The target was the arsenite efflux transporter metallochaperone ArsD from Macrococcus, represented by this sequence: MVEIKIFEPAMCCSSGVCGPSPDQELIRVNGDIEKMKQNGIKVLRYNLSSAPNAFVRHKEIMELIKTKGEKVMPITVINDEIVKTGSYMTSDEVMDIIVVHDLQSNCCAPGDHCC

The starting design was a minibinder of 64 residues: PVRWRARYFEYLEIFRIQVEGFGLSEREMRRALRRLLRVIERRPDMSASEVRRVIDRLAREVLQ

Predicted complex (target, then binder):
Amino acid sequence: MVEIKIFEPAMCCSSGVCGPSPDQELIRVNGDIEKMKQNGIKVLRYNLSSAPNAFVRHKEIMELIKTKGEKVMPITVINDEIVKTGSYMTSDEVMDIIVVHDLQSNCCAPGDHCC
Amino acid sequence: PVRWRARYFEYLEIFRIQVEGFGLSEREMRRALRRLLRVIERRPDMSASEVRRVIDRLAREVLQ
Repeated sequence: MVEIKIFEPAMCCSSGVCGPSPDQELIRVNGDIEKMKQNGIKVLRYNLSSAPNAFVRHKEIMELIKTKGEKVMPITVINDEIVKTGSYMTSDEVMDIIVVHDLQSNCCAPGDHCC
Repeated sequence: PVRWRARYFEYLEIFRIQVEGFGLSEREMRRALRRLLRVIERRPDMSASEVRRVIDRLAREVLQ
């Protein structure tokens, strides 16, 4: 099972539509996260303002922020490995994850071993 | 489950670009990709040139 954790900087809201003009990157990212969830991928988002305990529990994340500053966020973790820092995944990267997850889910095709 | 590493995004990007020229069916593309994932798990430190050679070989194999 693929599990994704996204550690985000302190922000007013993550929807991208809370300010006087929409944040098009956050709107795109929110859509991509929804696509991953619809494909059975567990996606957890942690905002430093609203979920500081999640950051404290992830020692490697805290050290990275401490040494490189808040610009290191967003930090994307897949199955406990940091895979991207400083920006969200692109839509191509999101699609890559979805395709890989689908291939794993269909490993039980005739003549295939699921382990 | 697949152990994901940061460089796997680069390998998969190379795959998408390179297989375009082979005219694979969707089934052939999935087969080649599944084989690539197994190679990546065993050799997670391949250079871009090594990955391109692997992808070329896998694409030719699935066309057979």

The site on ArsD combined a helical stretch, from D92 to Q104, with nearby strand residues that included I78, E81 and V83. Near the binder's N-terminus, loop residue R5 lay against target E81. From the binder's first helix, A6 met target V83, F9 sat among target V83, M89, E93 and I97, and L12 rested on target D96, with which binder R16 formed a salt bridge. From the second helix, R30 paired with target D102 and joined L33 against target L103, while L37 covered target V100.

All structures and binding outcomes here were computed, with no experimental support. Each candidate was built from the best design so far, the incumbent, and compared with it.

The V2A variant, modelled in complex with the target, seemed no different as a binder, and the starting design remained the incumbent. In the binder's N-terminal loop, valine had made no lasting contact, and alanine only grazed target N79 and Q104. Trimming the side chain apparently removed little of value.

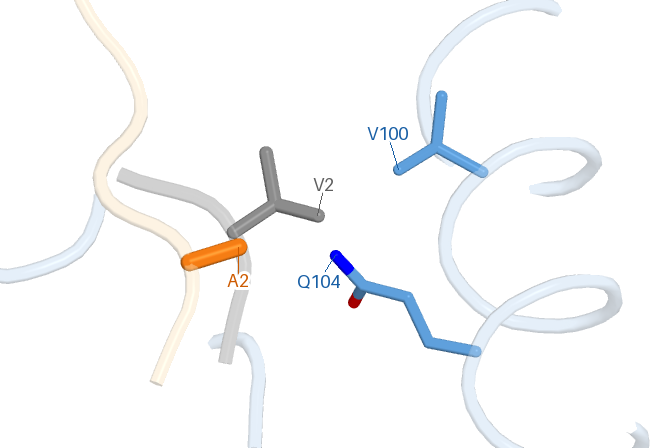
V2A is shown with the old side chain in gray, the new one in orange, and target V100 and Q104 in blue. Throughout, dashed lines are the polar contacts of just the one model drawn; the text goes by what most predictions agree on, which may be fewer bonds.

For F9K, predicted binding was far lower. The phenylalanine had occupied a largely nonpolar patch formed by target V83, M89 and I97, and with lysine the binder could not be placed reliably. The cost of burying a charge there probably outweighed any attraction to target E93.

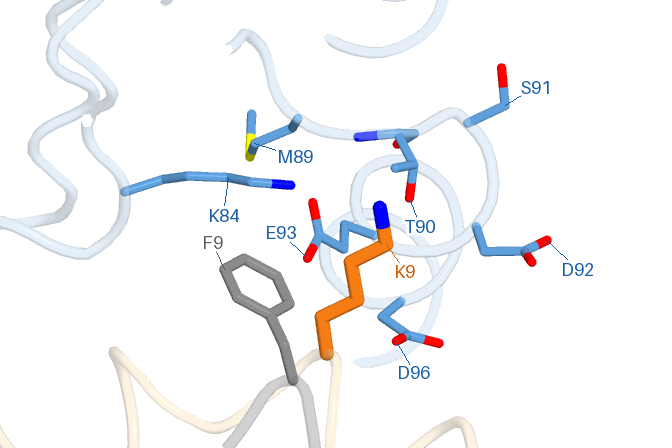
F9K is overlaid on the incumbent's pose, near target M89, D92, E93 and D96.

Should the binder carry L12H, the prediction ran, its affinity would fall sharply. Leucine in the first helix had leaned on target D96, whereas the histidine variant had no well-defined bound arrangement. A flat, polar ring may have been a poor substitute for aliphatic packing, even beside an acidic residue.

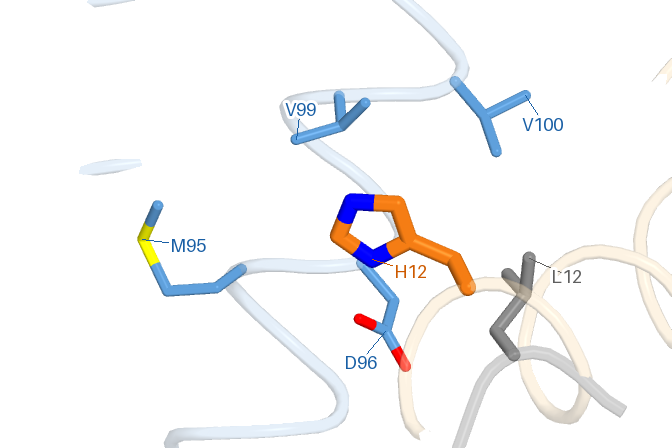
L12H is shown with target M95, D96, V99 and V100.

With P1N in place, the target was predicted to be engaged about as well as by the incumbent, and the change was not kept. Neither proline nor asparagine made a persistent contact from the binder's first position, consistent with the neutral result.

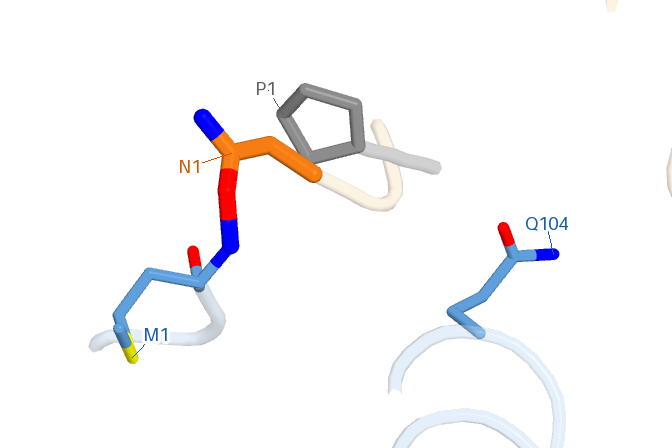
P1N is shown with target M1 and Q104.

The affinity of the candidate combining R5M and A6S was estimated to be far lower than the incumbent's. Arginine had lain against target E81 and alanine against target V83, but the new pair gave no dependable complex. Removing a positive charge near a glutamate or putting a hydroxyl beside a valine could each have hurt, and their effects could not be separated.

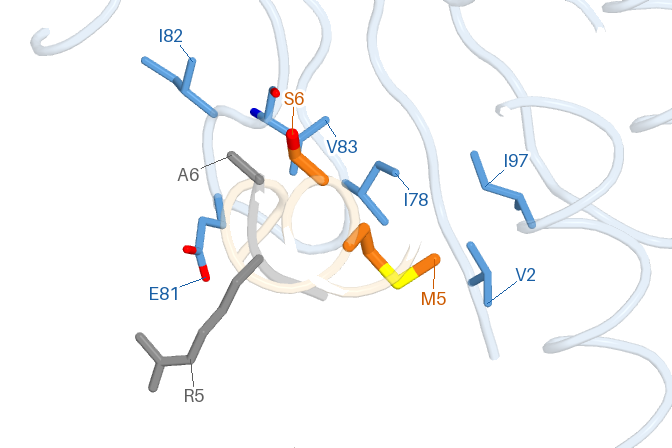
R5M and A6S are overlaid on the incumbent's pose, near target I78, E81, V83 and I97.

For the binder carrying W4V, modelled association was strongly disfavored relative to the incumbent. The loop tryptophan had only brushed target E81, so its contacts did not explain why valine left the binder without a clear placement. The large ring may have helped to organize the loop or shield nearby nonpolar surface.

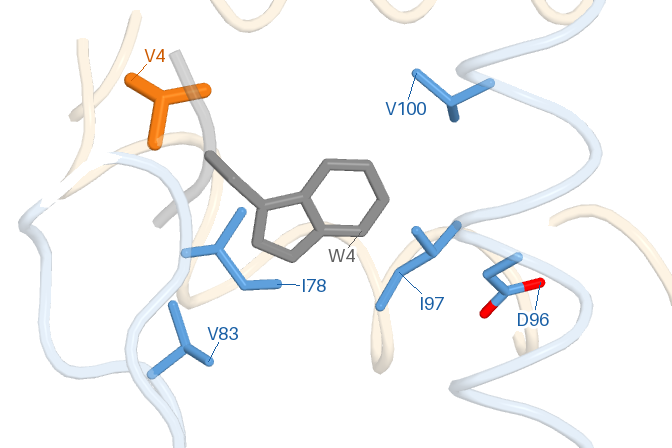
W4V is overlaid on the incumbent's pose, near target I78, V83, I97 and V100.

Modelled with the target, the R16N variant seemed a weaker binder. Arginine had formed a salt bridge from the first helix to target D96, and with asparagine the binding geometry became uncertain. A shorter, neutral side chain presumably could not replace that ion pair.

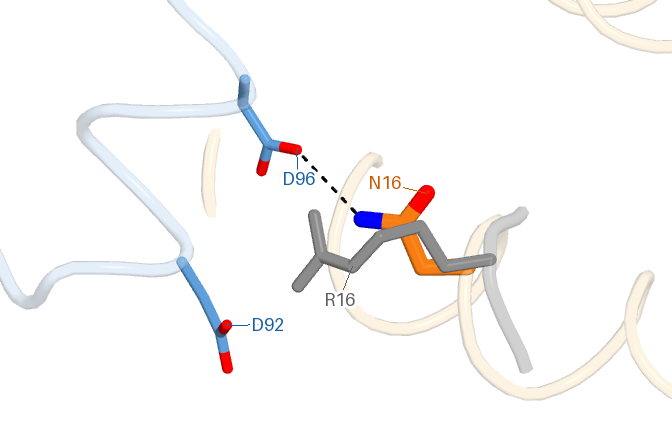
R16N is shown with target D92 and D96.

For F9Y, computed binding was much lower. Tyrosine added only a hydroxyl to the ring that had nestled against target V83, M89, E93 and I97, yet no convincing complex emerged. The patch may have lacked either room for that group or a hydrogen-bonding partner to offset its burial.

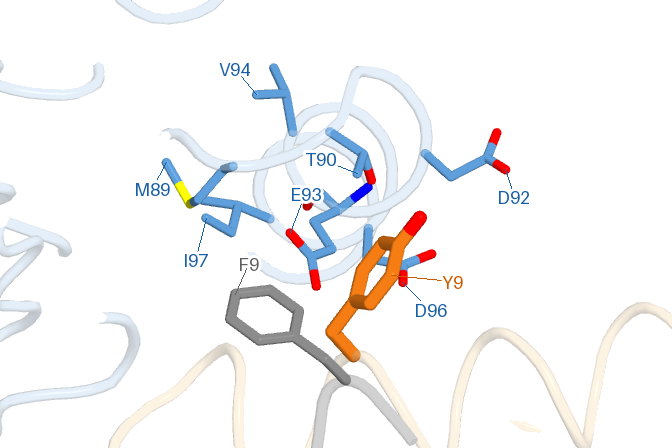
F9Y is overlaid on the incumbent's pose, near target M89, E93, V94 and I97.

If the binder carried L37F, its affinity was expected to drop steeply. Leucine in the second helix had covered target V100, while the phenylalanine variant could not be positioned with confidence. Since both side chains are hydrophobic, size and shape were the likelier problem.

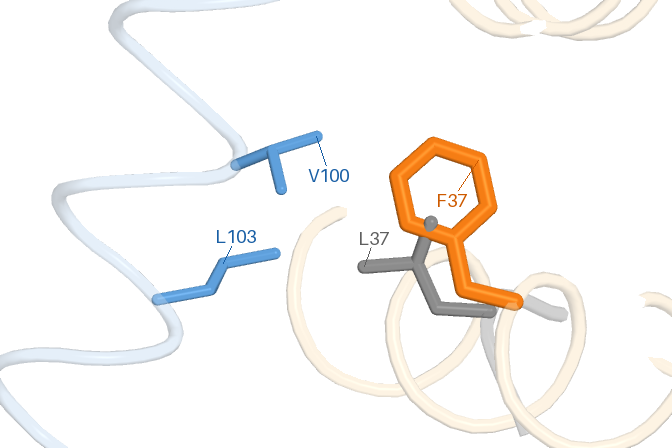
L37F is overlaid on the incumbent's pose, near target V100 and L103.

With R5H and A6M in place, predicted engagement roughly matched that of the incumbent, which was retained. Histidine gave up the arginine's packing against target E81, and methionine only skimmed target I82 and V83, where alanine had sat against V83. Those original contacts were seemingly dispensable in this combination, although one change might have offset the other.

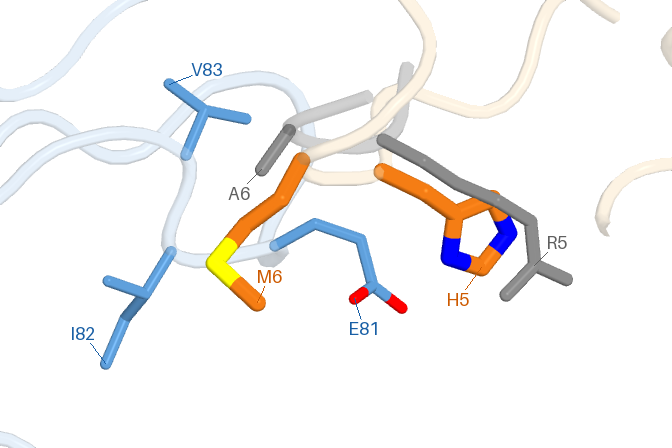
R5H and A6M are shown with target E81, I82 and V83.

The R30E variant's affinity was estimated to lie far below the incumbent's. Arginine in the second helix had paired with target D102 and lain along target L103, and glutamate yielded no trustworthy placement. Reversing the charge probably turned an attraction into a repulsion.

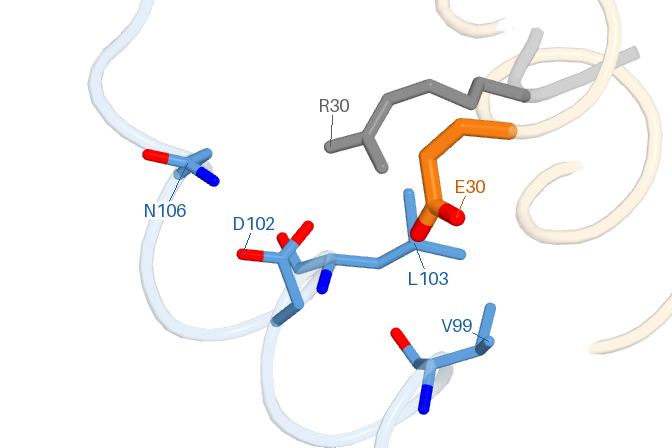
R30E is overlaid on the incumbent's pose, near target V99, D102 and L103.

For the binder carrying L37D, association was predicted to be heavily disfavored. A short, charged side chain replaced the leucine on target V100, and the bound arrangement became unclear. Aspartate is costly to strip of water and offers little nonpolar surface. Together with L37F, this suggested that the position needed both hydrophobicity and a suitable shape.

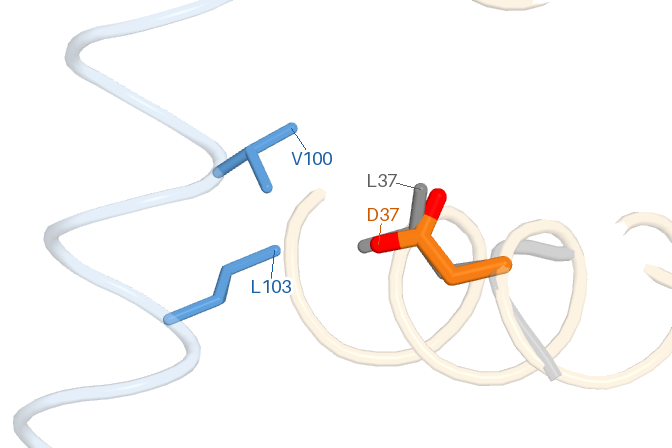
L37D is overlaid on the incumbent's pose, near target V100 and L103.

The P1Y variant, modelled in the complex, appeared to bind more weakly. Proline had held no stable contact with the target, and asparagine had been tolerated in its place. The contacts therefore did not explain why tyrosine left the binder's position in doubt.

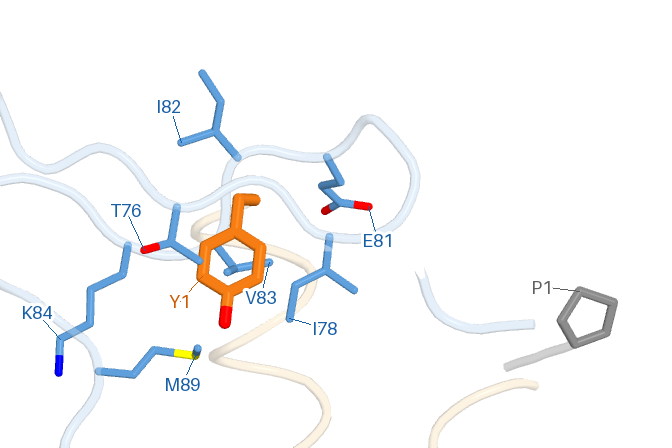
P1Y is overlaid on the incumbent's pose, near target I78, E81, V83 and M89.

For P1S together with R5S, predicted binding was higher, and this candidate became the incumbent. Binder S1 lightly touched target Q104, where proline had had no regular partner, and S5 grazed target E81 and V83 in place of the arginine's packing on E81. Elsewhere, binder A6 lost its contact with target V83, while binder R16 gained packing and a salt bridge with target D92. The altered loop may have let the first helix settle differently, but neither serine could be credited alone.

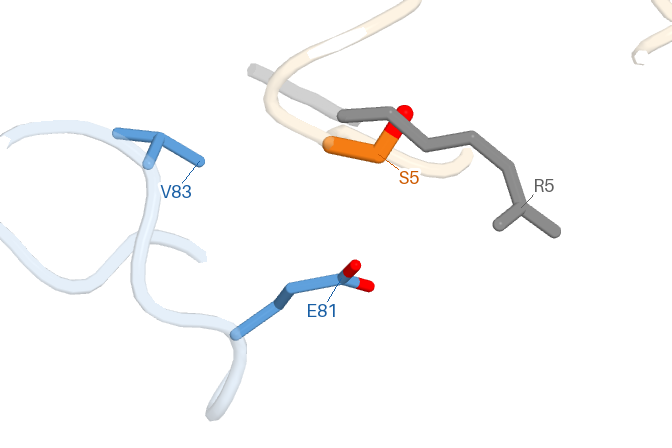
R5S is shown with target E81 and V83.

Should the binder also carry E13K, its affinity was expected to rise, and the change was carried forward with both serines. Glutamate and lysine alike made only glancing contact with target D96 from the first helix, so no new contact explained the gain. Longer-range electrostatics offered a plausible reason, since a positive charge had replaced a negative one near the target's acidic D92, E93 and D96.

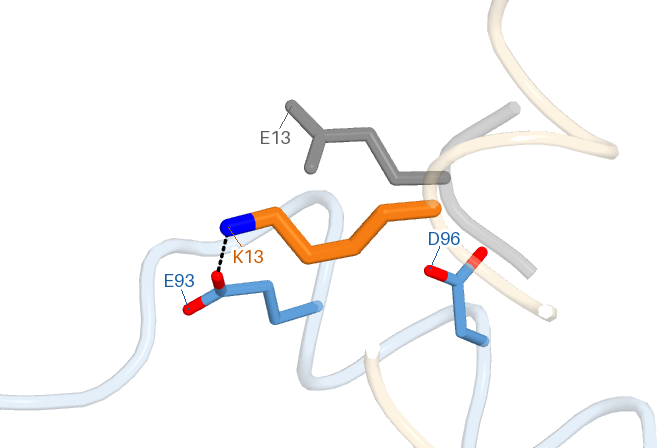
E13K is shown with target E93 and D96.

With R16V and R30N in place, the target was engaged far worse in the prediction than by the incumbent. Binder R16 had bridged to target D92 and D96, and binder R30 to target D102. Neither replacement could form a salt bridge, and no reliable complex resulted. The loss agreed with the earlier single changes at these positions, though the share of each was unknown.

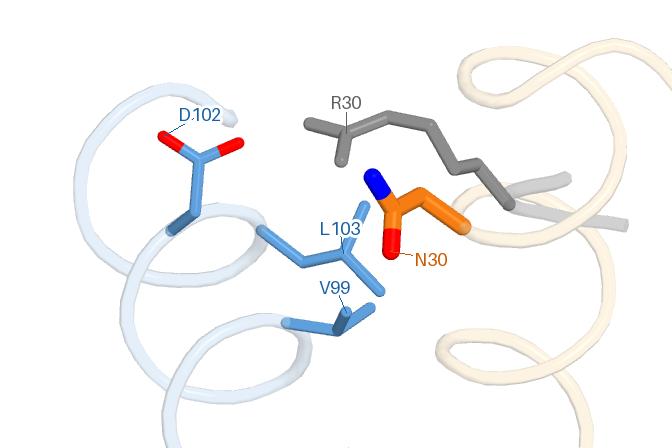
R30N is overlaid on the incumbent's pose, near target V99, D102 and L103.

The F9L variant's affinity was estimated to be far higher than that of the incumbent, which it replaced. Leucine kept the phenylalanine's contacts with target V83 and I97 but gave up those with M89 and E93, and binder A6 returned to target V83. A smaller hydrophobic side chain may have seated the first helix more snugly, without the polar groups that lysine and tyrosine had introduced.

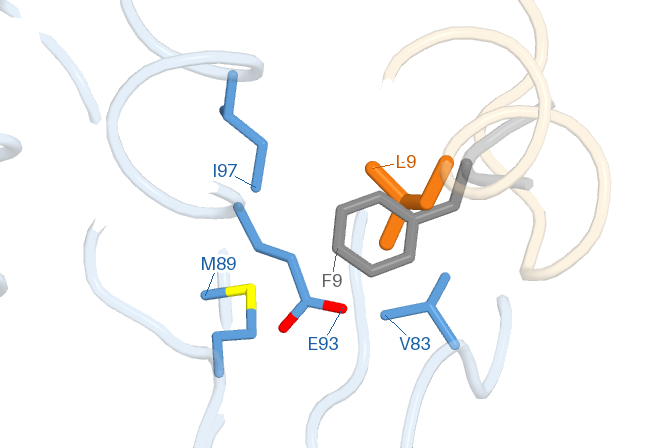
F9L is shown with target V83, M89, E93 and I97.

The best design overall carried P1S, R5S, F9L and E13K, and was predicted to bind far better than the start, through a confidently modelled interface: SVRWSARYLEYLKIFRIQVEGFGLSEREMRRALRRLLRVIERRPDMSASEVRRVIDRLAREVLQ

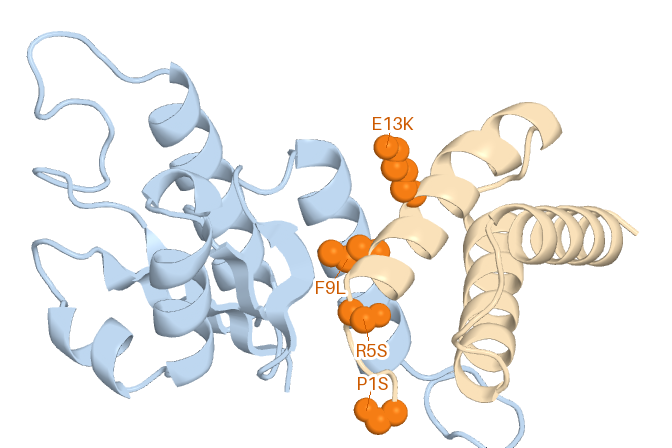
The whole final complex is shown with the target in pale blue, the binder in pale orange, and the side chains that differ from the start as orange spheres.

The predictions favored a binder that covered the target's nonpolar surface with closely fitted side chains. In the final model, binder W4 lay against target I78, I97 and V100, binder A6 and L9 met target V83, and L9 also reached target I97. Binder L12 and L37 covered target V100, while binder L33 and R34 rested on target L103. Leucine was the preferred residue among those tried at binder positions 9, 12 and 37, and tryptophan was preferred to valine at position 4.

Around this core, the predictions favored positive charges facing the target's acids: binder R16 with target D92 and D96, binder R30 with target D102, and binder K13 near target D96. Binder R3 also paired with target E81, although it was never varied. Positions 1 and 5 did well as a pair of serines. The changes to avoid were polar or charged groups at binder positions 9, 12 and 37, an aromatic ring at 37, tyrosine at 1, the combination of R5M and A6S, and the loss of positive charge at 16 or 30.